Side-chain edits to a minibinder against a clostridial HTH protein

The starting design was a 63-residue, three-helix minibinder set against an HTH cro/C1-type domain-containing protein from Clostridia. Its first and third helices lay on the target's leucine-rich helical surface, while its second reached a more polar stretch near the target's C-terminus. Nothing was measured experimentally; all structures and binding effects were computational predictions.

Target sequence: MNLKFIPERLTLLRTQTGISAKDMSLSLGQKDTFIEEIEQKRLTPCMEDFLSICEFFKITPGEFFDEKNLNPTLLNQLLQKLIPLSGTALEDLLTHLSEVRDSIKKENEGFY

Starting sequence: SNIDQLRKLELIHKTLFSFKTVKDIEKAISKIKKVKESSSPETKIGLSTVIEALEERLKEVKQ

Predicted complex (target, then binder):
Amino acid sequence: MNLKFIPERLTLLRTQTGISAKDMSLSLGQKDTFIEEIEQKRLTPCMEDFLSICEFFKITPGEFFDEKNLNPTLLNQLLQKLIPLSGTALEDLLTHLSEVRDSIKKENEGFY
Amino acid sequence: SNIDQLRKLELIHKTLFSFKTVKDIEKAISKIKKVKESSSPETKIGLSTVIEALEERLKEVKQ
């Protein structure tokens, strides 16, 4: 993990919500340039400010740093709706998704 | 178990994000809608949730 991760991850998560850098800065009680300065690598947030950013997105610090989780908000929404399903239904869902993924992969390769 | 359920949910999430282009996401939505027609009622709930997630991803990618 490098120093570019936090600025780039912040931009990703912020744009997924549709909020401007200015409005997010104001929501955090900071100067209106606060988020822009972090995203442009002009400011490194202290731990208190970083935790406030995580609270804004309603994610844990672990979810913020989980680069494999491209949209933590979407994952959390998906989990809320899928948790009541039986293990059999989740297995069926996973099987169908995998078959769809594999079918699309074959179609993309088979055009030539 | 709860751990097994979480592993299945993580794999579902990983598969959703494997569709990277507008074209592939649209194909995935279309194919999943077709599979949903013949699925059990409980599996239909799961497939409907996945369709909603992919439609949201499609809006993000089109930006």

Each trial edited the best design so far, called the reference, and only edits that improved on it were carried forward. Below, edited residues belong to the binder, and the residues they touched belong to the target.

Trial 1 put phenylalanine in place of His13, tryptophan in place of Lys31 and valine in place of Thr49, one on each helix. His13 had touched Leu75, Lys31 had bonded to Ser103 and Glu107, and Thr49 had met Leu78, Lys81 and Leu82. The bottom line was improved predicted binding, making this the reference. Phe13 added Leu78, Trp31 lay against Glu99, Val100 and Ser103 without the salt bridge, and Val49 kept Lys81 and Leu82. Nonpolar side chains probably suited the leucines, though no single edit could be credited.

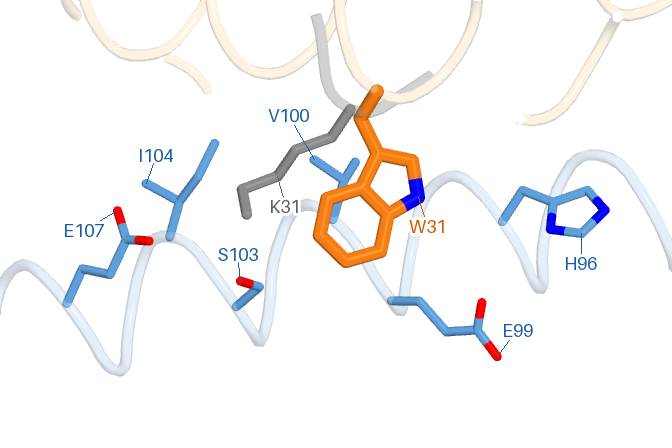
Tryptophan (orange) in place of Lys31 (gray), with target residues including Glu99, Val100, Ser103 and Glu107 in blue. In every panel, a dashed line is a polar contact in that particular model; the description keeps to bonds found in a majority of the models.

Trial 2 put proline in place of Ile12, methionine in place of Glu52 and aspartate in place of Ala53. Ile12, on helix 1, had contacted Leu93, Leu94 and Leu97; on helix 3, Glu52 had paired with Lys81 and Ala53 had grazed Leu74 and Leu78. Predicted binding was on par with that of the reference. The binder shifted, Pro12 lost Leu93, and Met52 found no steady partner. Asp53 took over the Lys81 salt bridge, perhaps compensating.

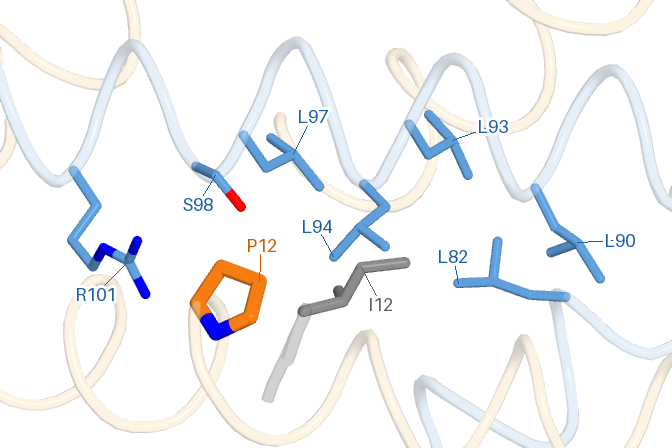
Proline in place of Ile12, with target Leu93, Leu94 and Leu97.

Trial 3 put glutamine in place of Phe19, aspartate in place of Val50 and arginine in place of Glu60. Phe19, in a loop, had covered Val100, Arg101 and Ile104; on helix 3, Val50 had touched Leu97 and Glu60 had hydrogen-bonded to Gln16. When these edits were introduced, predicted binding declined sharply. The binder could not be placed reliably, leaving no contacts to interpret. Burying aspartate's charge against leucine and removing an aromatic ring were both plausible costs.

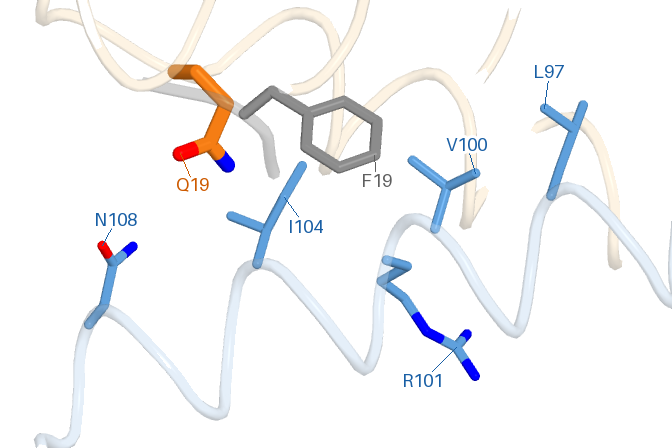
The site of glutamine in place of Phe19, with target Val100, Arg101 and Ile104.

Trial 4 put valine in place of Ile12, which lay on Leu93, Leu94 and Leu97, and glutamine in place of Ala53, near Leu74 and Leu78. With these edits, computed affinity fell steeply. Val12 kept the same partners, while Gln53 pressed against Leu74 and Leu78 and hydrogen-bonded to Gln77. Some helix 1 contacts disappeared elsewhere, but the contacts did not readily explain so large a loss.

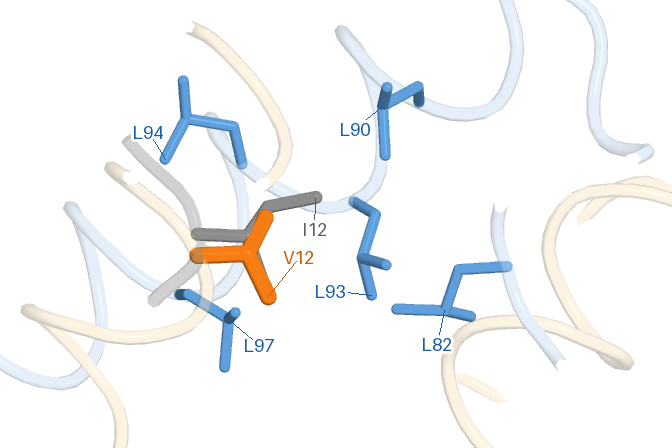
Valine in place of Ile12, with target Leu93, Leu94 and Leu97.

Trial 5 put tyrosine in place of Phe13, which touched Leu75 and Leu78, and alanine in place of Asp24, which met Ile104 and Asn108 from helix 2. On balance, predicted binding was unaffected. Tyr13 added hydrogen bonds to Asn69 and the Asn71 backbone, while Ala24 lost the one to Asn108, so gain and loss may have cancelled.

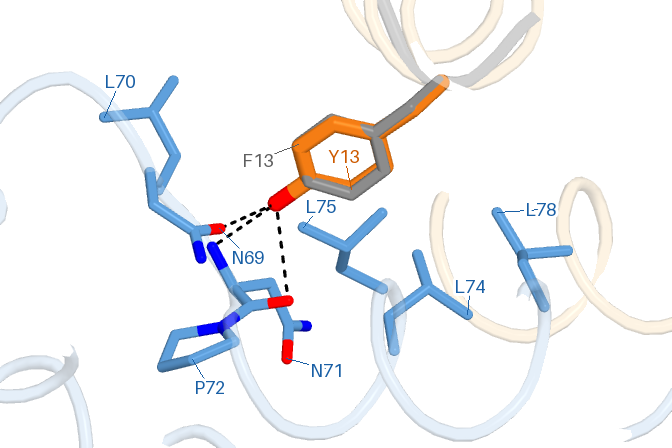
Tyrosine in place of Phe13, with target Asn69, Asn71, Leu75 and Leu78.

Trial 6 put tyrosine in place of Lys8 and methionine in place of Thr15, both on helix 1. Lys8 had bonded to Glu91 and the Gly87 backbone, and Thr15 had touched Leu97 and Arg101. Modelled binding roughly matched that of the reference. Tyr8 rested on Gly87, Leu90 and Glu91, and Met15 added Ser98, apparently an even trade of polar bonds for packing.

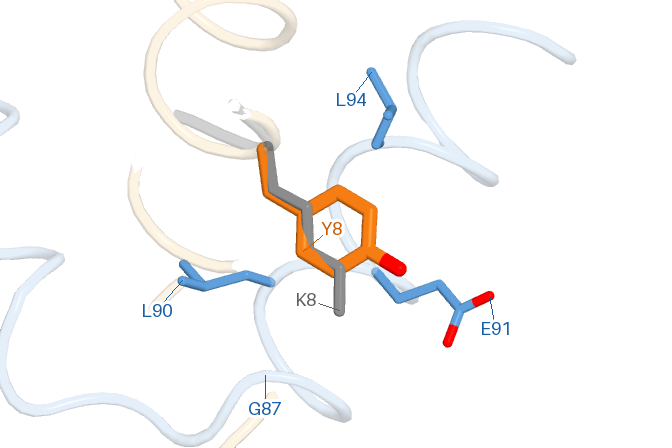
Tyrosine in place of Lys8, with target Gly87, Leu90 and Glu91.

Trial 7 put valine in place of Leu9 and lysine back in place of Trp31. Leu9, on helix 1, had sat among Leu79, Leu82, Ile83 and Leu90, and Trp31 against Glu99, Val100 and Ser103. When the pair was introduced, predicted binding improved, giving a new reference. Val9 kept those partners and added Leu78, while Lys31 recovered its Ser103 hydrogen bond and Glu107 salt bridge. Restored charge pairing may have helped, as may an easier fit for the smaller valine.

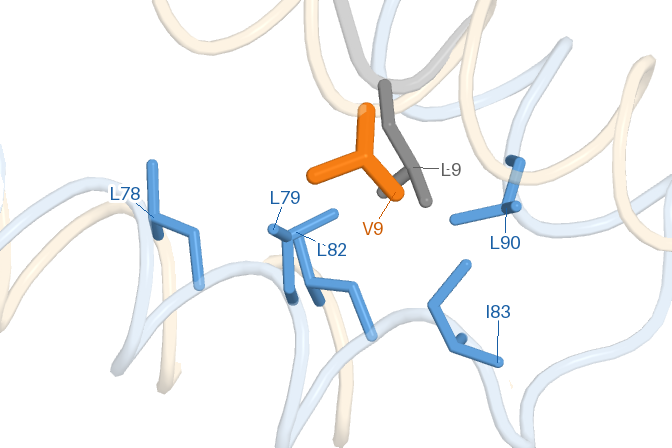
Valine in place of Leu9, with target Leu78, Leu79, Leu82, Ile83 and Leu90.

Trial 8 put glutamate in place of Phe17 and alanine in place of Val35. Phe17, late in helix 1, had covered Leu70, Asn71 and Leu74; Val35, on helix 2, had touched His96. Here predicted affinity dropped. Ala35 still reached His96, and Glu17 hydrogen-bonded to the backbone of Leu70 and Asn71 but lost Leu74. Those bonds probably did not repay the lost aromatic packing.

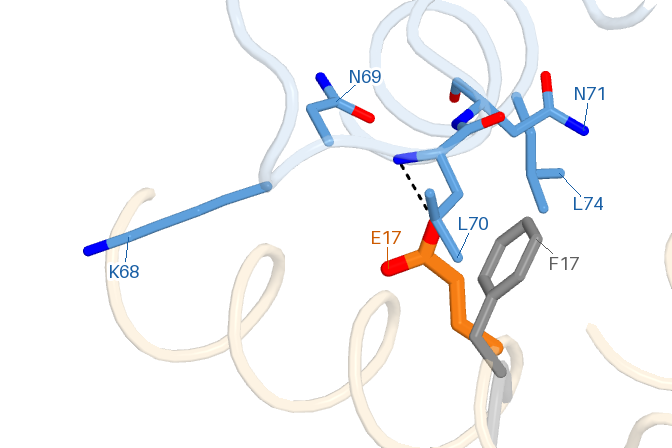
Glutamate in place of Phe17, with target Leu70, Asn71 and Leu74.

Trial 9 put tryptophan in place of Phe13, then touching Asn69, Asn71, Leu74, Leu75 and Leu78, and glutamine in place of Ser18, beside Arg101. The result was poorer predicted binding. Trp13 kept the same neighbors and Gln18 gained a hydrogen bond to Arg101, so the contacts left the decline unexplained.

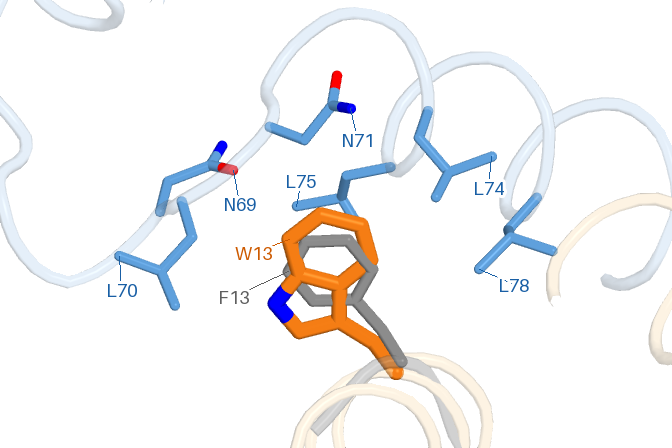
Tryptophan in place of Phe13, with target Asn69, Asn71, Leu74, Leu75 and Leu78.

Trial 10 put asparagine in place of Gln5 and isoleucine in place of Val35. Gln5, early in helix 1, had touched Leu90 and bonded to the backbone of Ile83 and Leu85; Val35 had met His96. Computed binding was level with that of the reference. Both replacements kept their contacts, presumably because their chemistry changed so little.

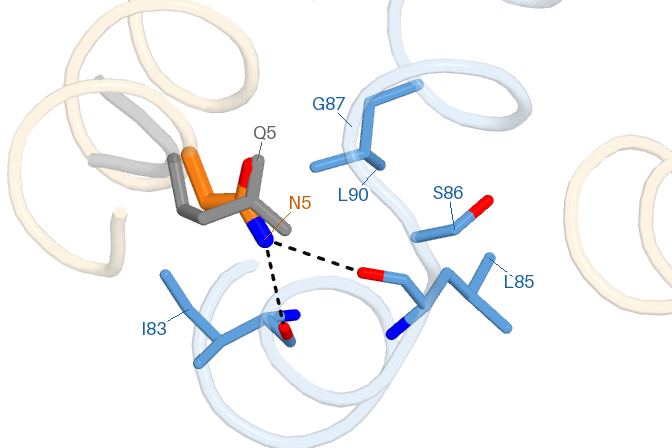
Asparagine in place of Gln5, with target Ile83, Leu85 and Leu90.

Trial 11 put glutamine in place of Ile12, valine in place of Phe17 and lysine in place of Glu60. Ile12 had contacted Leu82, Leu93, Leu94 and Leu97, Phe17 had covered Leu70, Asn71 and Leu74, and Glu60 had bonded to Gln16. Once these were introduced, predicted binding declined greatly. Gln12 bonded to Arg101 but lost Leu82 and Leu93, Val17 only brushed Leu70, and Lys60 had no lasting contact. Thinner hydrophobic packing was a likely contributor.

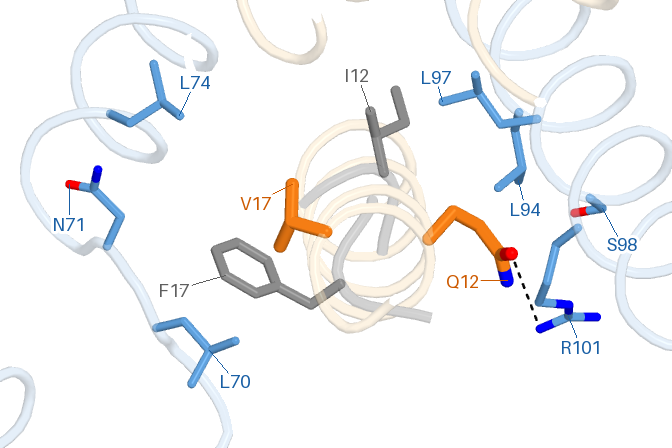
Glutamine in place of Ile12 and valine in place of Phe17, with target Leu70, Leu74, Leu94, Leu97 and Arg101.

Trial 12 put tryptophan in place of Asp24 and methionine in place of Ala28, a turn apart on helix 2. Asp24 had touched Ile104 and bonded to Asn108, while Ala28 had scarcely reached Val100 and Ile104. With these edits, predicted affinity climbed, and this became the reference. Trp24 spread across Ile104, Glu107 and Asn108, and Met28 settled on Ile104. Together the larger side chains probably buried this helix face better, although contacts along binder helix 1 also rearranged.

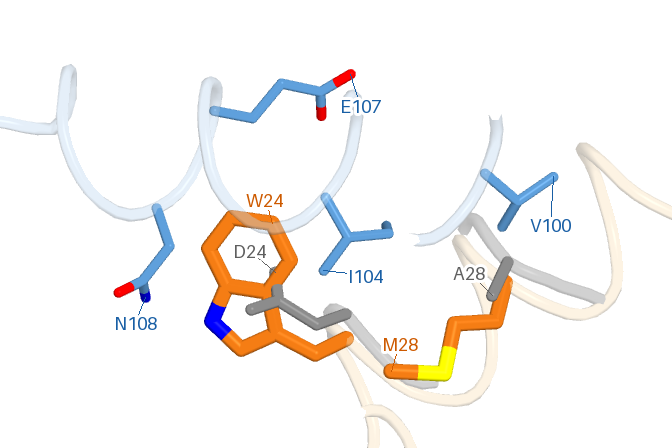
Tryptophan in place of Asp24 and methionine in place of Ala28, with target Val100, Ile104, Glu107 and Asn108.

Trial 13 put leucine in place of Lys23, which skimmed Phe111 from helix 2, and arginine in place of Glu60, which hydrogen-bonded to Gln16 and Asn71. The bottom line was poorer modelled binding. Leu23 made no steady contact, and Arg60 bonded to the backbone of Gln16 and Thr17, leaving Asn71. Glutamate may have been better suited to linking the target's amide side chains.

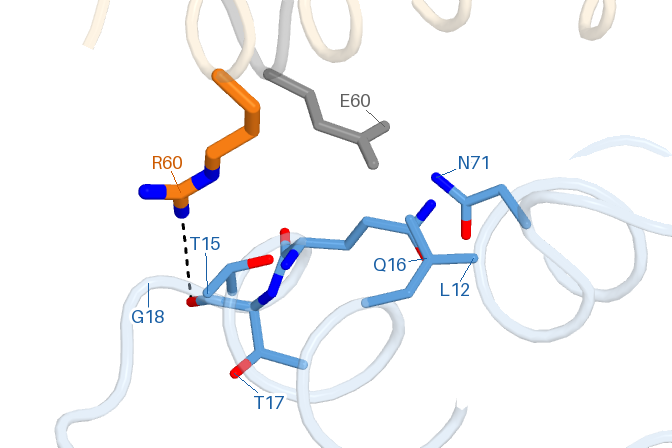
Arginine in place of Glu60, with target Gln16, Thr17 and Asn71.

Trial 14 put tyrosine in place of Glu10, lysine in place of Thr43 and valine in place of Leu47. Glu10, on helix 1, had touched Leu75 and Leu79; on helix 3, Thr43 had bonded to Asp92 and Leu47 had met Leu93. Predicted binding was comparable to that of the reference. Tyr10 added a hydrogen bond to Asn69 and Lys43 a salt bridge to Asp92, perhaps offset by Val47 hardly reaching Leu93.

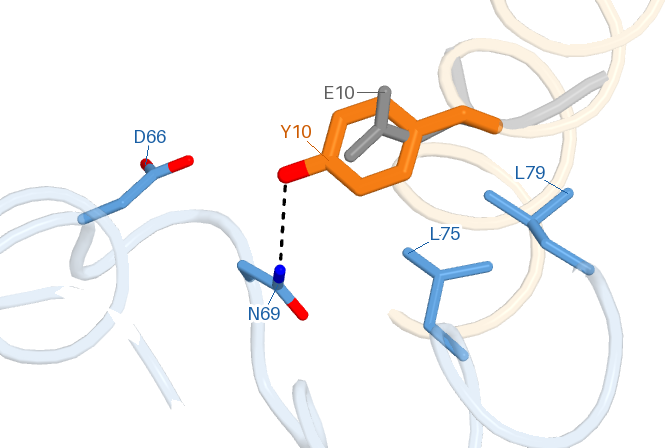
Tyrosine in place of Glu10, with target Asn69, Leu75 and Leu79.

Trial 15 put glycine in place of Lys23, near Phe111, and aspartate in place of Glu52, which paired with Lys81. When both were introduced, computed binding held steady. Neither new residue kept a stable contact, suggesting that this salt bridge contributed little.

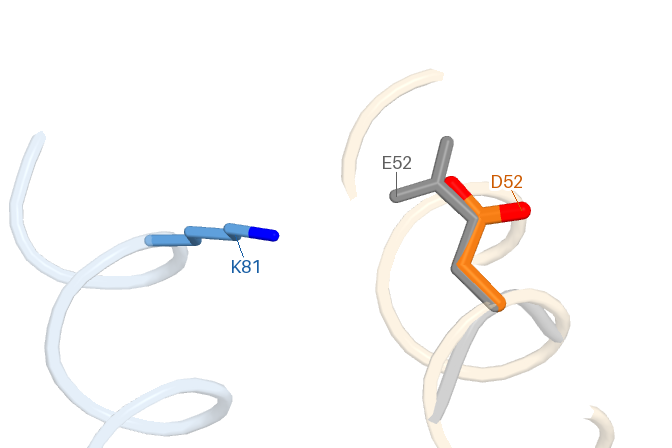
Aspartate in place of Glu52, with target Lys81.

Trial 16 put tyrosine in place of Phe13, now against Leu75, Leu78 and Leu97, and arginine in place of Lys20, which touched Leu70 from the loop. With these edits, expected affinity fell. The binder shifted, Arg20 left Leu70, and Tyr13 bonded to Asn69 and the Asn71 backbone but lost Leu97. Tyrosine had been tolerated in trial 5, so the cost may have depended on the changed reference or on Arg20.

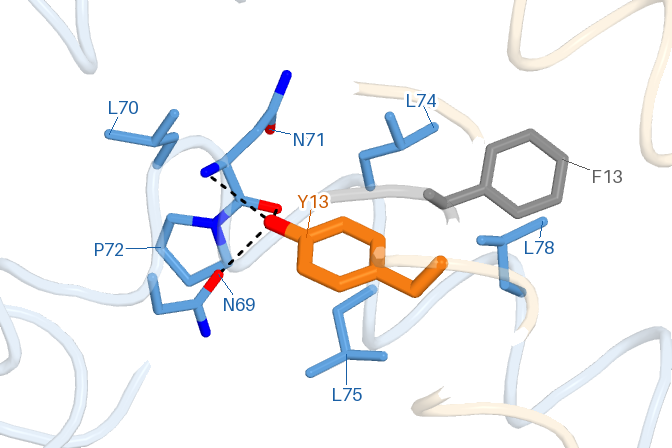
Tyrosine in place of Phe13, with target Asn69, Asn71, Leu74, Leu75 and Leu78.

Trial 17 put tyrosine in place of Phe13, against those same leucines, and leucine in place of Phe17, which rested on Leu74. The outcome was poorer predicted binding. The binder again moved, Tyr13 again exchanged Leu97 for contacts around Asn69 and Asn71, and Leu17 made only glancing contact. Either the shift or the loss of the Phe17 ring could have been responsible.

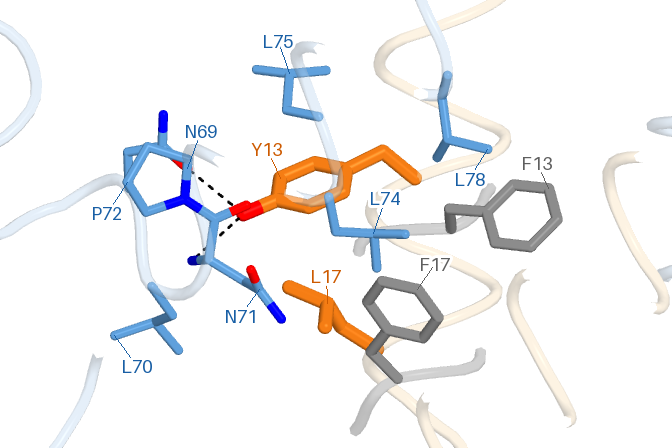
Tyrosine in place of Phe13 and leucine in place of Phe17, with the old binder laid onto the new pose beside target Asn69, Leu70, Asn71 and Leu74.

The best design overall came from trial 12, with a confidently modelled interface and far better predicted binding than the start. It carried Val9, Phe13, Trp24, Met28 and Val49, with the original Lys31 restored.

Final sequence: SNIDQLRKVELIFKTLFSFKTVKWIEKMISKIKKVKESSSPETKIGLSVVIEALEERLKEVKQ

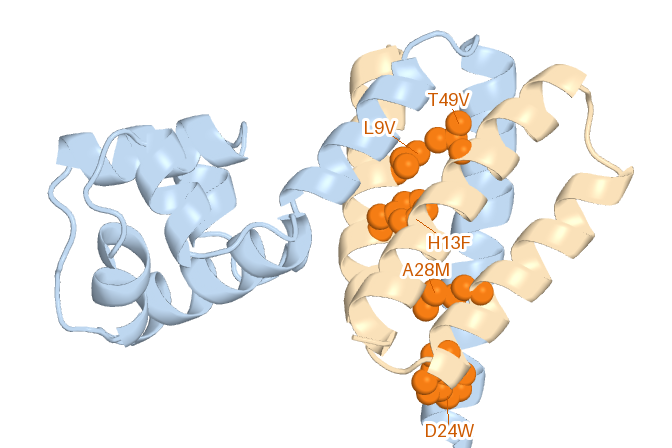
The final complex, with the target pale blue, the binder pale orange and side chains that differ from the start as orange spheres.

The predictions favored nonpolar cover for the target's leucine-rich surface, supplied by binder Val9, Ile12, Phe13, Phe17, Val49 and Val50. Around target Ile104 they favored bulky hydrophobic side chains at binder positions 19, 24 and 28. At the polar edges they favored designs with binder Lys31 facing target Ser103 and Glu107, and binder Glu60 facing target Gln16 and Asn71, while binder positions 5, 8 and 52 tolerated change. They disfavored designs with polar or charged residues at binder positions 12, 17, 19 or 50, a smaller side chain at 17, tryptophan at 13 or a positive charge at 60, and designs with tyrosine at 13 never gained. Because edits always came in groups, these preferences remained inferences, but added hydrogen bonds repeatedly failed to improve predicted binding when hydrophobic packing was lost.